Edits to a helical minibinder against a bacterial cytoplasmic protein

The target is a bacterial cytoplasmic protein, or possibly one domain of it. Its site combines beta strands with neighbouring helices, offering aromatic and aliphatic side chains, exposed backbone and several charged groups.

Target sequence: MQRITQDFINKLPVFKNHKDAYDFFEENFKDFRFAGLELLDGQYCRYYDIVYDMNAYGEFLEMKVKAFENKEISNGKSLGDVNIYHRVKIFENGNVYI

Starting binder, 73 residues: MKPIHTIKQFVEEVKKYLSPEEQKIFDEAVKENLDHDKKLEKNGSSYEMIYVAVNFIKAAKKKHEEILKELLN

The two are predicted to dock like this:
Amino acid sequence: MQRITQDFINKLPVFKNHKDAYDFFEENFKDFRFAGLELLDGQYCRYYDIVYDMNAYGEFLEMKVKAFENKEISNGKSLGDVNIYHRVKIFENGNVYI
Amino acid sequence: MKPIHTIKQFVEEVKKYLSPEEQKIFDEAVKENLDHDKKLEKNGSSYEMIYVAVNFIKAAKKKHEEILKELLN
């Protein structure tokens, strides 16, 4: 299973816009899922998760939603490590932060 | 199975607090994940849809956090 590497990051092309970047990542990673929107310095960016472990990621999503509803973390397990997913931010102009 | 109209009602209510641009981004994102589910031959997740919607409200404007709490309570 391909994981993102510093060499991959260093060799990223210049993207024209968000769609150009999205298509590139979608082609390079098997499970590239949209996770949300972020406002940074007056600009919207989309953030995505490169998912390495679909089962653990599903548990992470359920835990996050339930914690939000109840203001609690049910069993204290942390799923934010790089073995489960890696977050990618893509701006409208095609700039990527990893 | 979860009631489809209940989740659609939640999503539609959340969208009322999004700008037209944010609504467009949300609709595109949902479509991308659904297309990805079809490619991977797996079912979509209601938890994922709720997670994405919550993240939109949090990121779009801070003042909407109180509105989101009312919708979930």
């Amino acid at each position: 299973m391909q994981r993102i590497t510093q060499d991959f990051i260093n060799k990223l092309p210049v993207f024209k816009n968000h769609k150009d970047a999205y298509d590139f990542f979608e082609e390079n990673f098997k499970d590239f899922r949209f996770a949300g929107l972020e406002l940074l310095d007056g600009q919207y960016c989309r953030y995505y998760d490169i998912v390495y472990d679909m089962n653990a990621y599903g548990e992470f999503l359920e835990m996050k939603v339930k914690a939000f509803e109840n203001k609690e973390i049910s069993n204290g397990k942390s799923l934010g490590d790089v073995n489960i997913y890696h977050r990618v931010k893509i701006f409208e102009n095609g700039n990527v932060y990893i | 199975m979860k009631p489809i109209h209940t989740i659609k009602q939640f999503v539609e209510e959340v969208k009322k607090y999004l700008s037209p641009e944010e609504q467009k981004i949300f609709d595109e994102a949902v479509k991308e994940n659904l297309d990805h589910d079809k490619k991977l031959e797996k079912n979509g997740s209601s938890y994922e849809m709720i997670y994405v919607a919550v993240n939109f409200i949090k990121a779009a404007k801070k003042k909407h956090e109180e509105i989101l709490k009312e919708l979930l309570n």

All structures and outcomes here are computed, so they predict binding rather than measure it. Each candidate is built on the baseline, the best design so far, and compared with it. Initially, the binder meets the target through its second and third helices.

With tryptophan in place of Glu22, in the binder's second helix, the modelled interface deteriorates sharply. The glutamate lies against the target's Tyr44 and hydrogen bonds to it, whereas the variant cannot be placed reliably. A bulky indole may be a poor substitute for that polar contact.

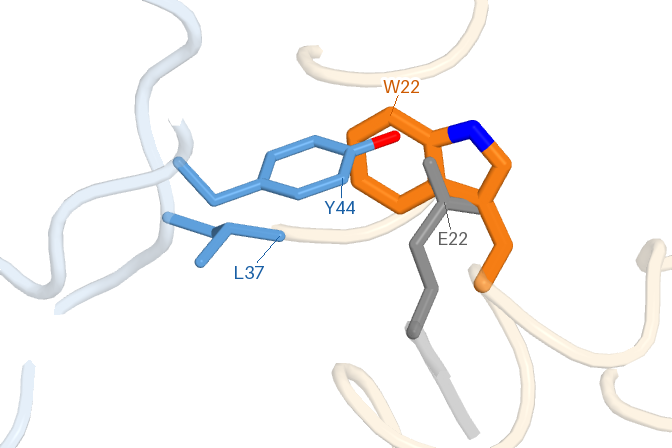
Tryptophan in place of Glu22, overlaid on the earlier pose near target Leu37 and Tyr44, with the old side chain gray, the new one orange and target residues blue. Throughout, dashed lines are the polar contacts of just the one model drawn; only those that persist from model to model count as bonds in the text.

Leucine in place of Ala29 (second helix) comes with arginine in place of Ile50 (third helix), and the modelled interface improves. Where alanine touched the target's Phe34, leucine meets its Leu37 and Tyr44, plausible partners for a larger nonpolar group. Arginine keeps isoleucine's contact with target Val65. The binder also shifts: its Glu22 leaves target Tyr44, while its Met1 and Tyr17 reach target Glu69 and Phe68. Neither edit can take sole credit, and both enter the baseline.

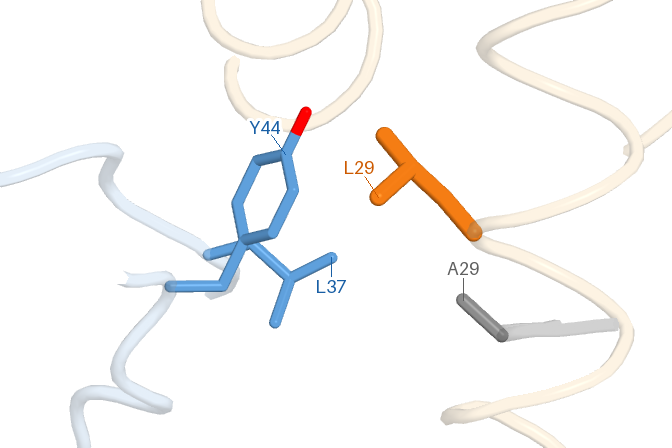
Leucine in place of Ala29 near target Leu37 and Tyr44, with the old binder overlaid on the new pose.

Glutamine in place of Leu34 (second helix) plus methionine in place of Ala59 (third helix) makes the modelled interface deteriorate badly. Binder position 34 has no consistent target contact either way. Methionine extends alanine's contact with target Leu37 to Glu38, but the binder moves and loses its new Met1 and Tyr17 contacts. Crowding at 59 or an internal effect at 34 could be responsible.

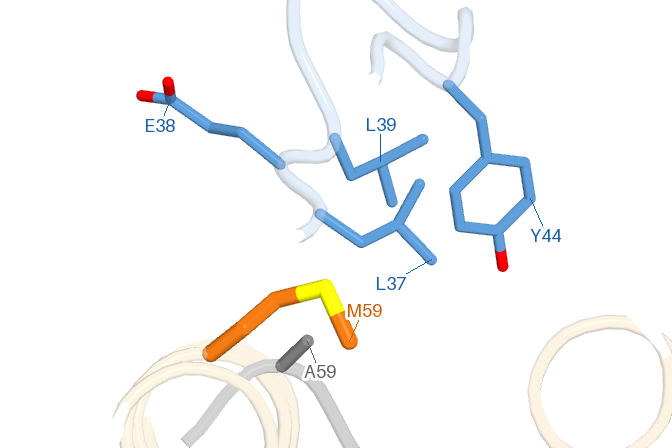
Methionine in place of Ala59, with target Leu37, Glu38, Leu39 and Tyr44.

When threonine in place of Asn43 accompanies methionine in place of Ala59, the modelled interface deteriorates severely. The second-helix asparagine only grazes target Arg33, and the candidate has no dependable pose. Methionine is common to this setback and the previous one, which casts suspicion on it without isolating it.

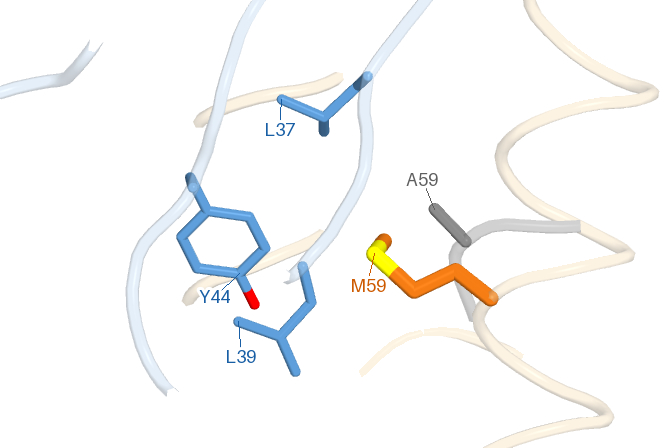
Methionine in place of Ala59, beside target Leu37, Leu39 and Tyr44.

With lysine in place of Met1, in the binder's N-terminal loop, the modelled interface deteriorates steeply. Methionine's backbone hydrogen bonds to target Glu69, while lysine finds no lasting partner. The pose shifts, and binder Asn55 loses target Tyr47. Since the original bond uses backbone, the contacts leave the side-chain preference unexplained.

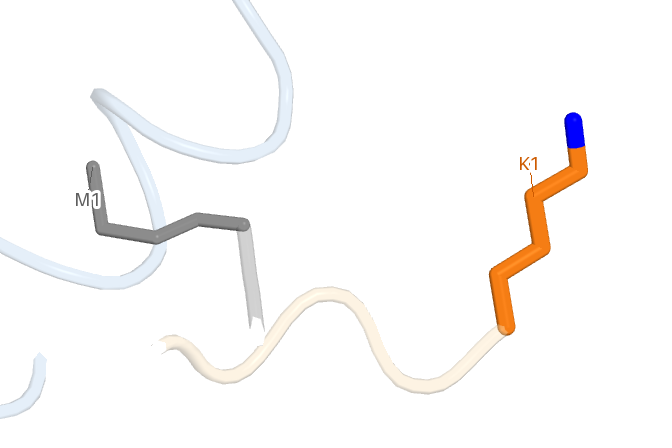
Lysine in place of Met1, with the old binder overlaid on the new pose and no target residue near enough to draw.

Phenylalanine in place of Tyr51 and arginine in place of Lys62, both in the third helix, bring a large deterioration in the modelled interface. Tyrosine rests against target Leu61 and Lys64 and hydrogen bonds to Arg87; lysine lies along target Leu39 and bonds to its backbone. No reliable pose emerges. Phenylalanine lacks the hydroxyl and arginine has a broader tip, so either seemingly conservative edit could be at fault.

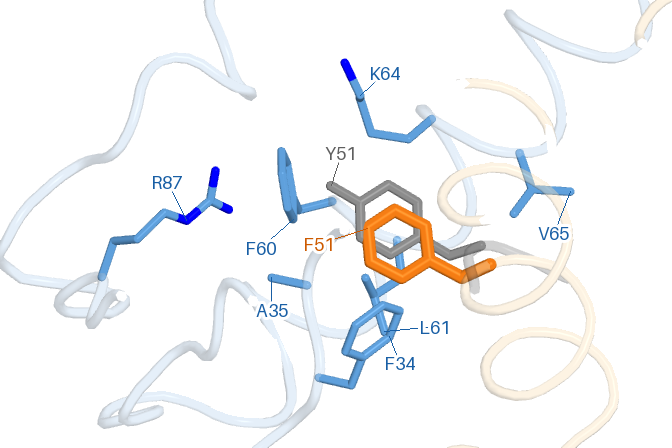
Phenylalanine in place of Tyr51, among target residues including Leu61, Lys64 and Arg87.

Given only tyrosine in place of Lys62, the modelled interface deteriorates sharply. The binder's placement becomes uncertain, perhaps because a rigid ring cannot copy lysine's flexible reach to the backbone of target Leu39.

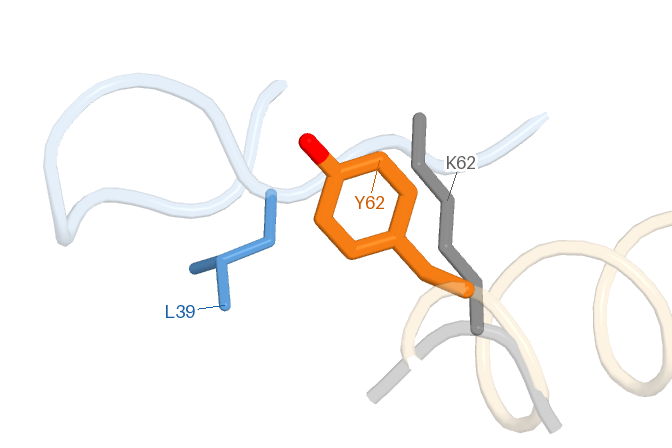
Tyrosine in place of Lys62, next to target Leu39.

Histidine in place of Lys62 also makes the modelled interface deteriorate greatly, with no trustworthy pose. Histidine is shorter and mostly neutral, so both ring substitutions suggest that a slender, charged chain suits the spot beside target Leu39.

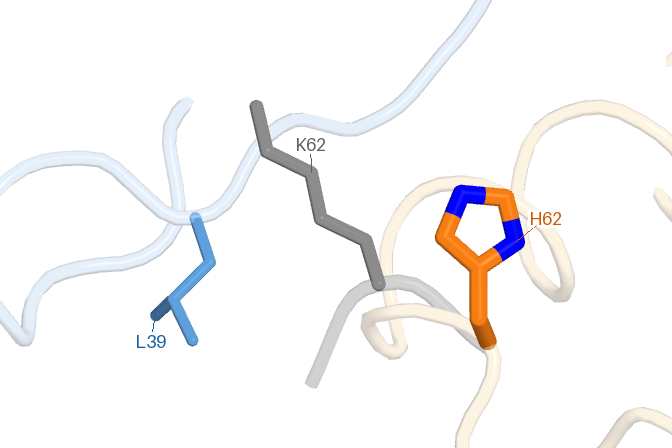
Histidine in place of Lys62, next to target Leu39.

Pair tyrosine in place of Leu40 (second helix) with aspartate in place of Phe56 (third helix), and the modelled interface deteriorates heavily. Leucine merely brushes target Phe34, whereas phenylalanine covers both Phe34 and Leu37. Putting a charge on that nonpolar patch seems the likelier problem, but the edits are not separated and the variant's pose is unreliable.

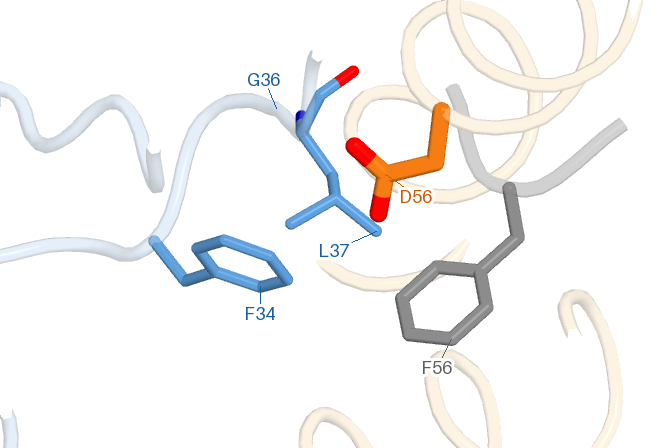
Aspartate in place of Phe56, with target Phe34, Gly36 and Leu37.

With leucine in place of Asp37, in the second helix, the modelled interface improves. Both residues only skim target Phe34, so direct contact explains little, although a nonpolar neighbour may suit that ring better than a carboxylate. Elsewhere, binder Asn43 gains a backbone hydrogen bond to target Arg33 and binder Lys58 meets target Phe68, while binder Lys39 loses its salt bridge to target Glu26. This edit joins the baseline.

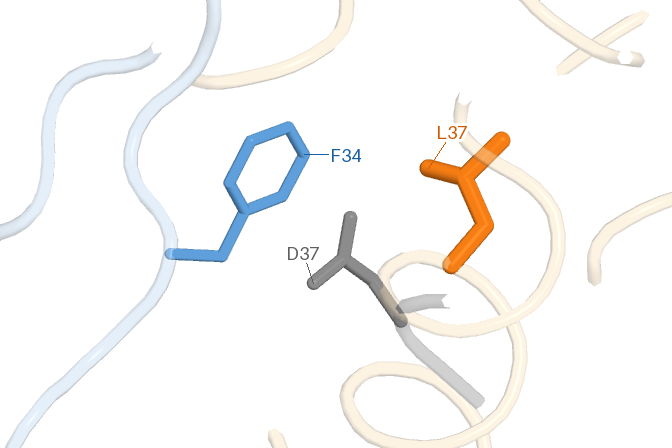
Leucine in place of Asp37 near target Phe34, with the old binder overlaid on the new pose.

A candidate carrying phenylalanine in place of Val54 and proline in place of Glu66, both in the third helix, sees the modelled interface deteriorate. Valine touches target Val65 and Phe68; the ring instead touches Phe68 and Glu69, and binder Tyr17 and Ile57 lose their hold on Phe68. Proline gives up glutamate's contact with target Leu39 and may disturb the helix, so either edit could contribute.

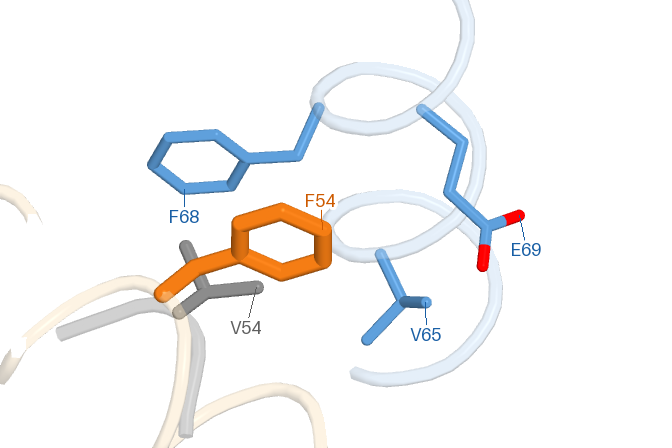
Phenylalanine in place of Val54, with target Val65, Phe68 and Glu69.

Isoleucine in place of Leu29 with valine in place of Arg50 leaves the modelled interface about the same. Isoleucine still meets target Leu37 and Tyr44, and valine still meets target Val65, suggesting that nonpolar contact is enough at both positions. The baseline keeps leucine and arginine.

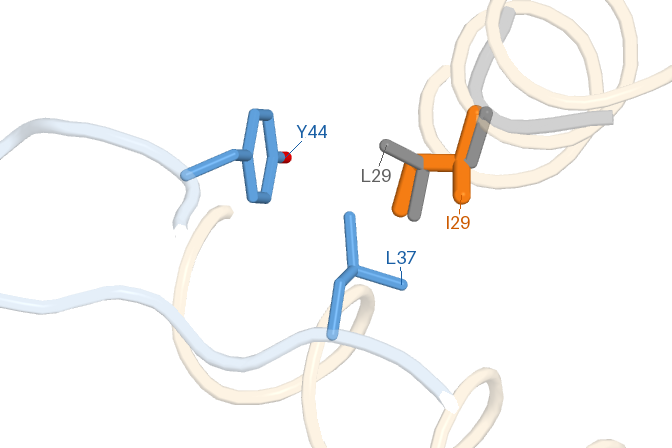
Isoleucine in place of Leu29, beside target Leu37 and Tyr44.

With phenylalanine in place of both Glu48 and Ala59, in the third helix, the modelled interface deteriorates. The ring at 48 touches target Arg33, Tyr57 and Leu61 but forfeits glutamate's salt bridge to Arg33. The ring at 59 spreads from target Leu37 to Glu38, Leu39 and Tyr44, while binder Leu29 loses Tyr44. The added packing apparently fails to repay what is lost.

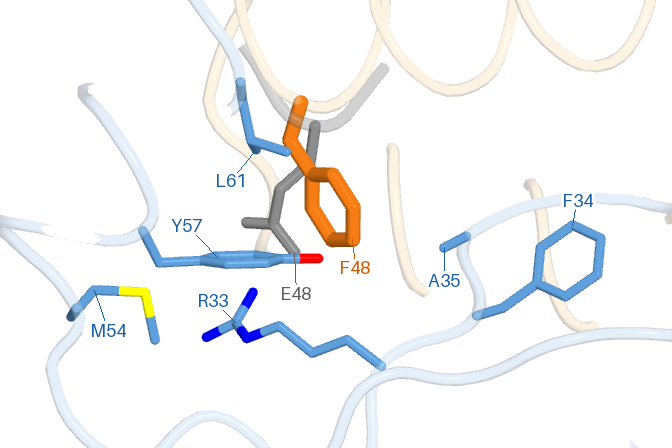
Phenylalanine in place of Glu48, among target residues including Arg33, Tyr57 and Leu61.

Arginine in place of Glu32, in the second helix, leaves the modelled interface essentially unchanged. Both residues hydrogen bond to target Arg46 through their backbone, which probably explains why reversing the charge is tolerated. The edit is not kept.

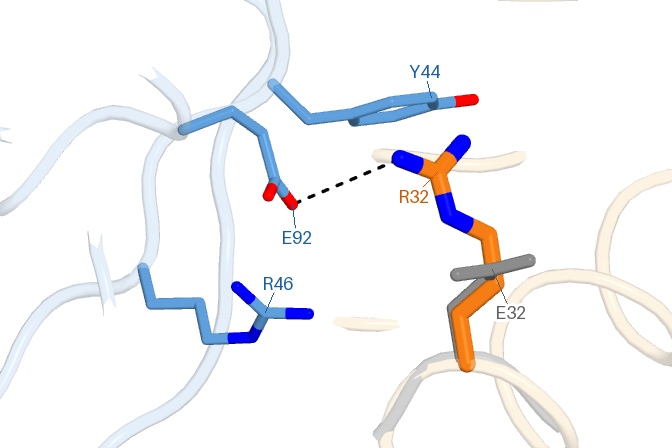
Arginine in place of Glu32, with target Tyr44, Arg46 and Glu92.

When the third helix takes alanine in place of Tyr47 and glutamate in place of Lys63, the modelled interface improves. Alanine still touches target Glu62, so the ring looks dispensable. Glutamate preserves lysine's packing against target Leu39 and Tyr44 and adds a hydrogen bond to Tyr44. That bond is a plausible contributor, though the edits are only tested together. Both pass into the baseline.

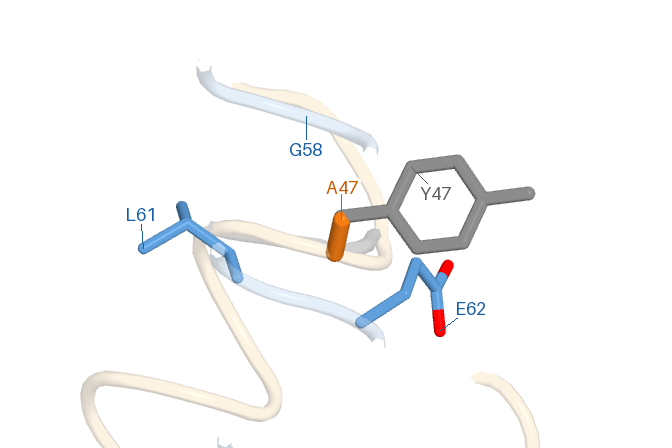
Alanine in place of Tyr47, with target Gly58, Leu61 and Glu62.

Valine in place of Asn33, in the second helix, causes the modelled interface to deteriorate sharply. Asparagine hydrogen bonds to target Arg46, which valine's side chain cannot do; it settles against target Leu37 instead. Binder Glu32 trades its backbone bond to Arg46 for a salt bridge, and binder Met1 and Tyr17 lose their contacts. The asparagine may help position the whole binder.

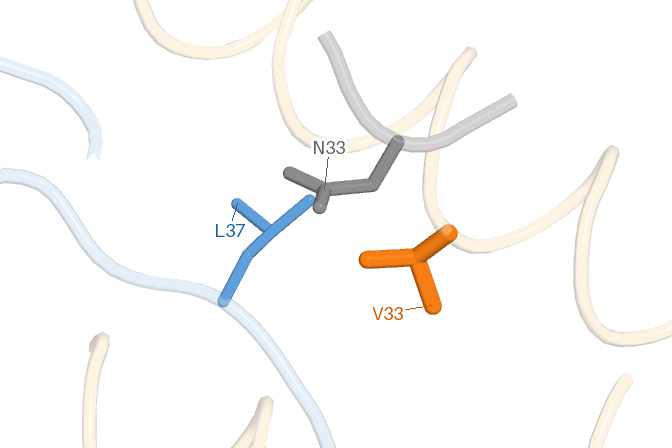
Valine in place of Asn33 near target Leu37, with the old binder overlaid on the new pose.

With valine in place of Leu29, the modelled interface holds roughly steady. The shorter side chain still reaches target Leu37 and Tyr44, so this patch seems to accept several branched aliphatic shapes. Leucine stays in the baseline.

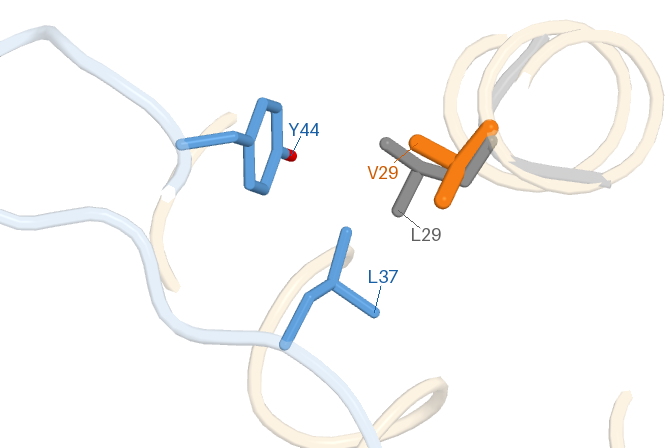
Valine in place of Leu29, beside target Leu37 and Tyr44.

Put leucine in place of Asn33 and the modelled interface deteriorates severely. Leucine lies against target Phe34 and Leu37, but the hydrogen bonds to target Arg46 from binder position 33 and the Glu32 backbone disappear. As with valine here, nonpolar packing appears unable to replace the polar link.

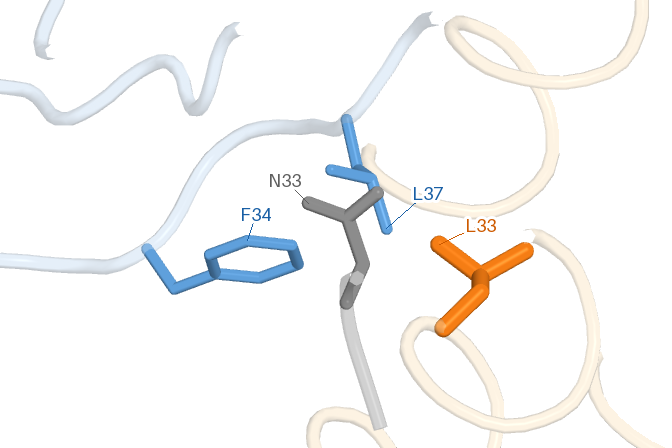
Leucine in place of Asn33 near target Phe34 and Leu37, with the old binder overlaid on the new pose.

The best design overall has leucine in place of both Ala29 and Asp37, alanine in place of Tyr47, arginine in place of Ile50 and glutamate in place of Lys63. Its modelled interface improves greatly on the start and is predicted with confidence.

Final sequence: MKPIHTIKQFVEEVKKYLSPEEQKIFDELVKENLDHLKKLEKNGSSAEMRYVAVNFIKAAKKEHEEILKELLN

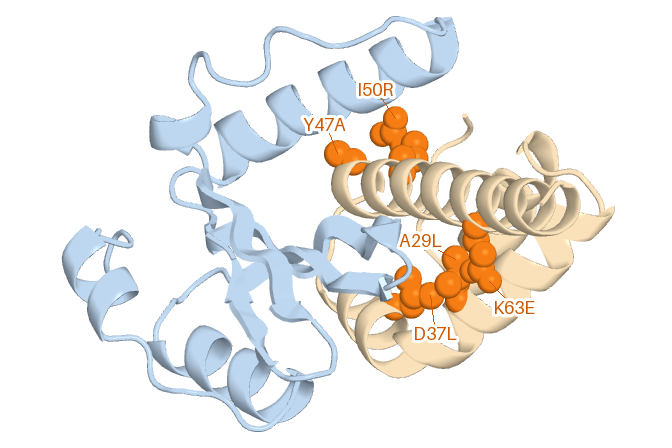
The final complex, with the target pale blue, the binder pale orange and side chains that differ from the start as orange spheres.

The predictions favor a binder that covers two nonpolar patches on this target. On the strands, that means leucine, isoleucine or valine at binder position 29 against target Leu37 and Tyr44, with binder Val52 and Phe56 over target Phe34. On the helical side, binder Tyr51 meets target Leu61, while binder Tyr17, Val54, Ile57 and Lys58 gather around target Phe68. At the fringe, leucine is preferred to aspartate at binder position 37.

Among polar positions, single edits most clearly support binder Asn33 facing target Arg46 and binder Lys62 beside target Leu39. Paired edits lend weaker support to binder Glu48, Tyr51 and Glu63 as partners for target Arg33, Arg87 and Tyr44, respectively. Binder positions 32 and 50 look more forgiving, and alanine suffices at 47.

The predictions disfavor aliphatic residues at binder position 33, rings at 62, lysine at 1 and, in the starting design, tryptophan at 22. Less certainly, they argue against bulk at 54 or 59, aspartate at 56 and proline at 66.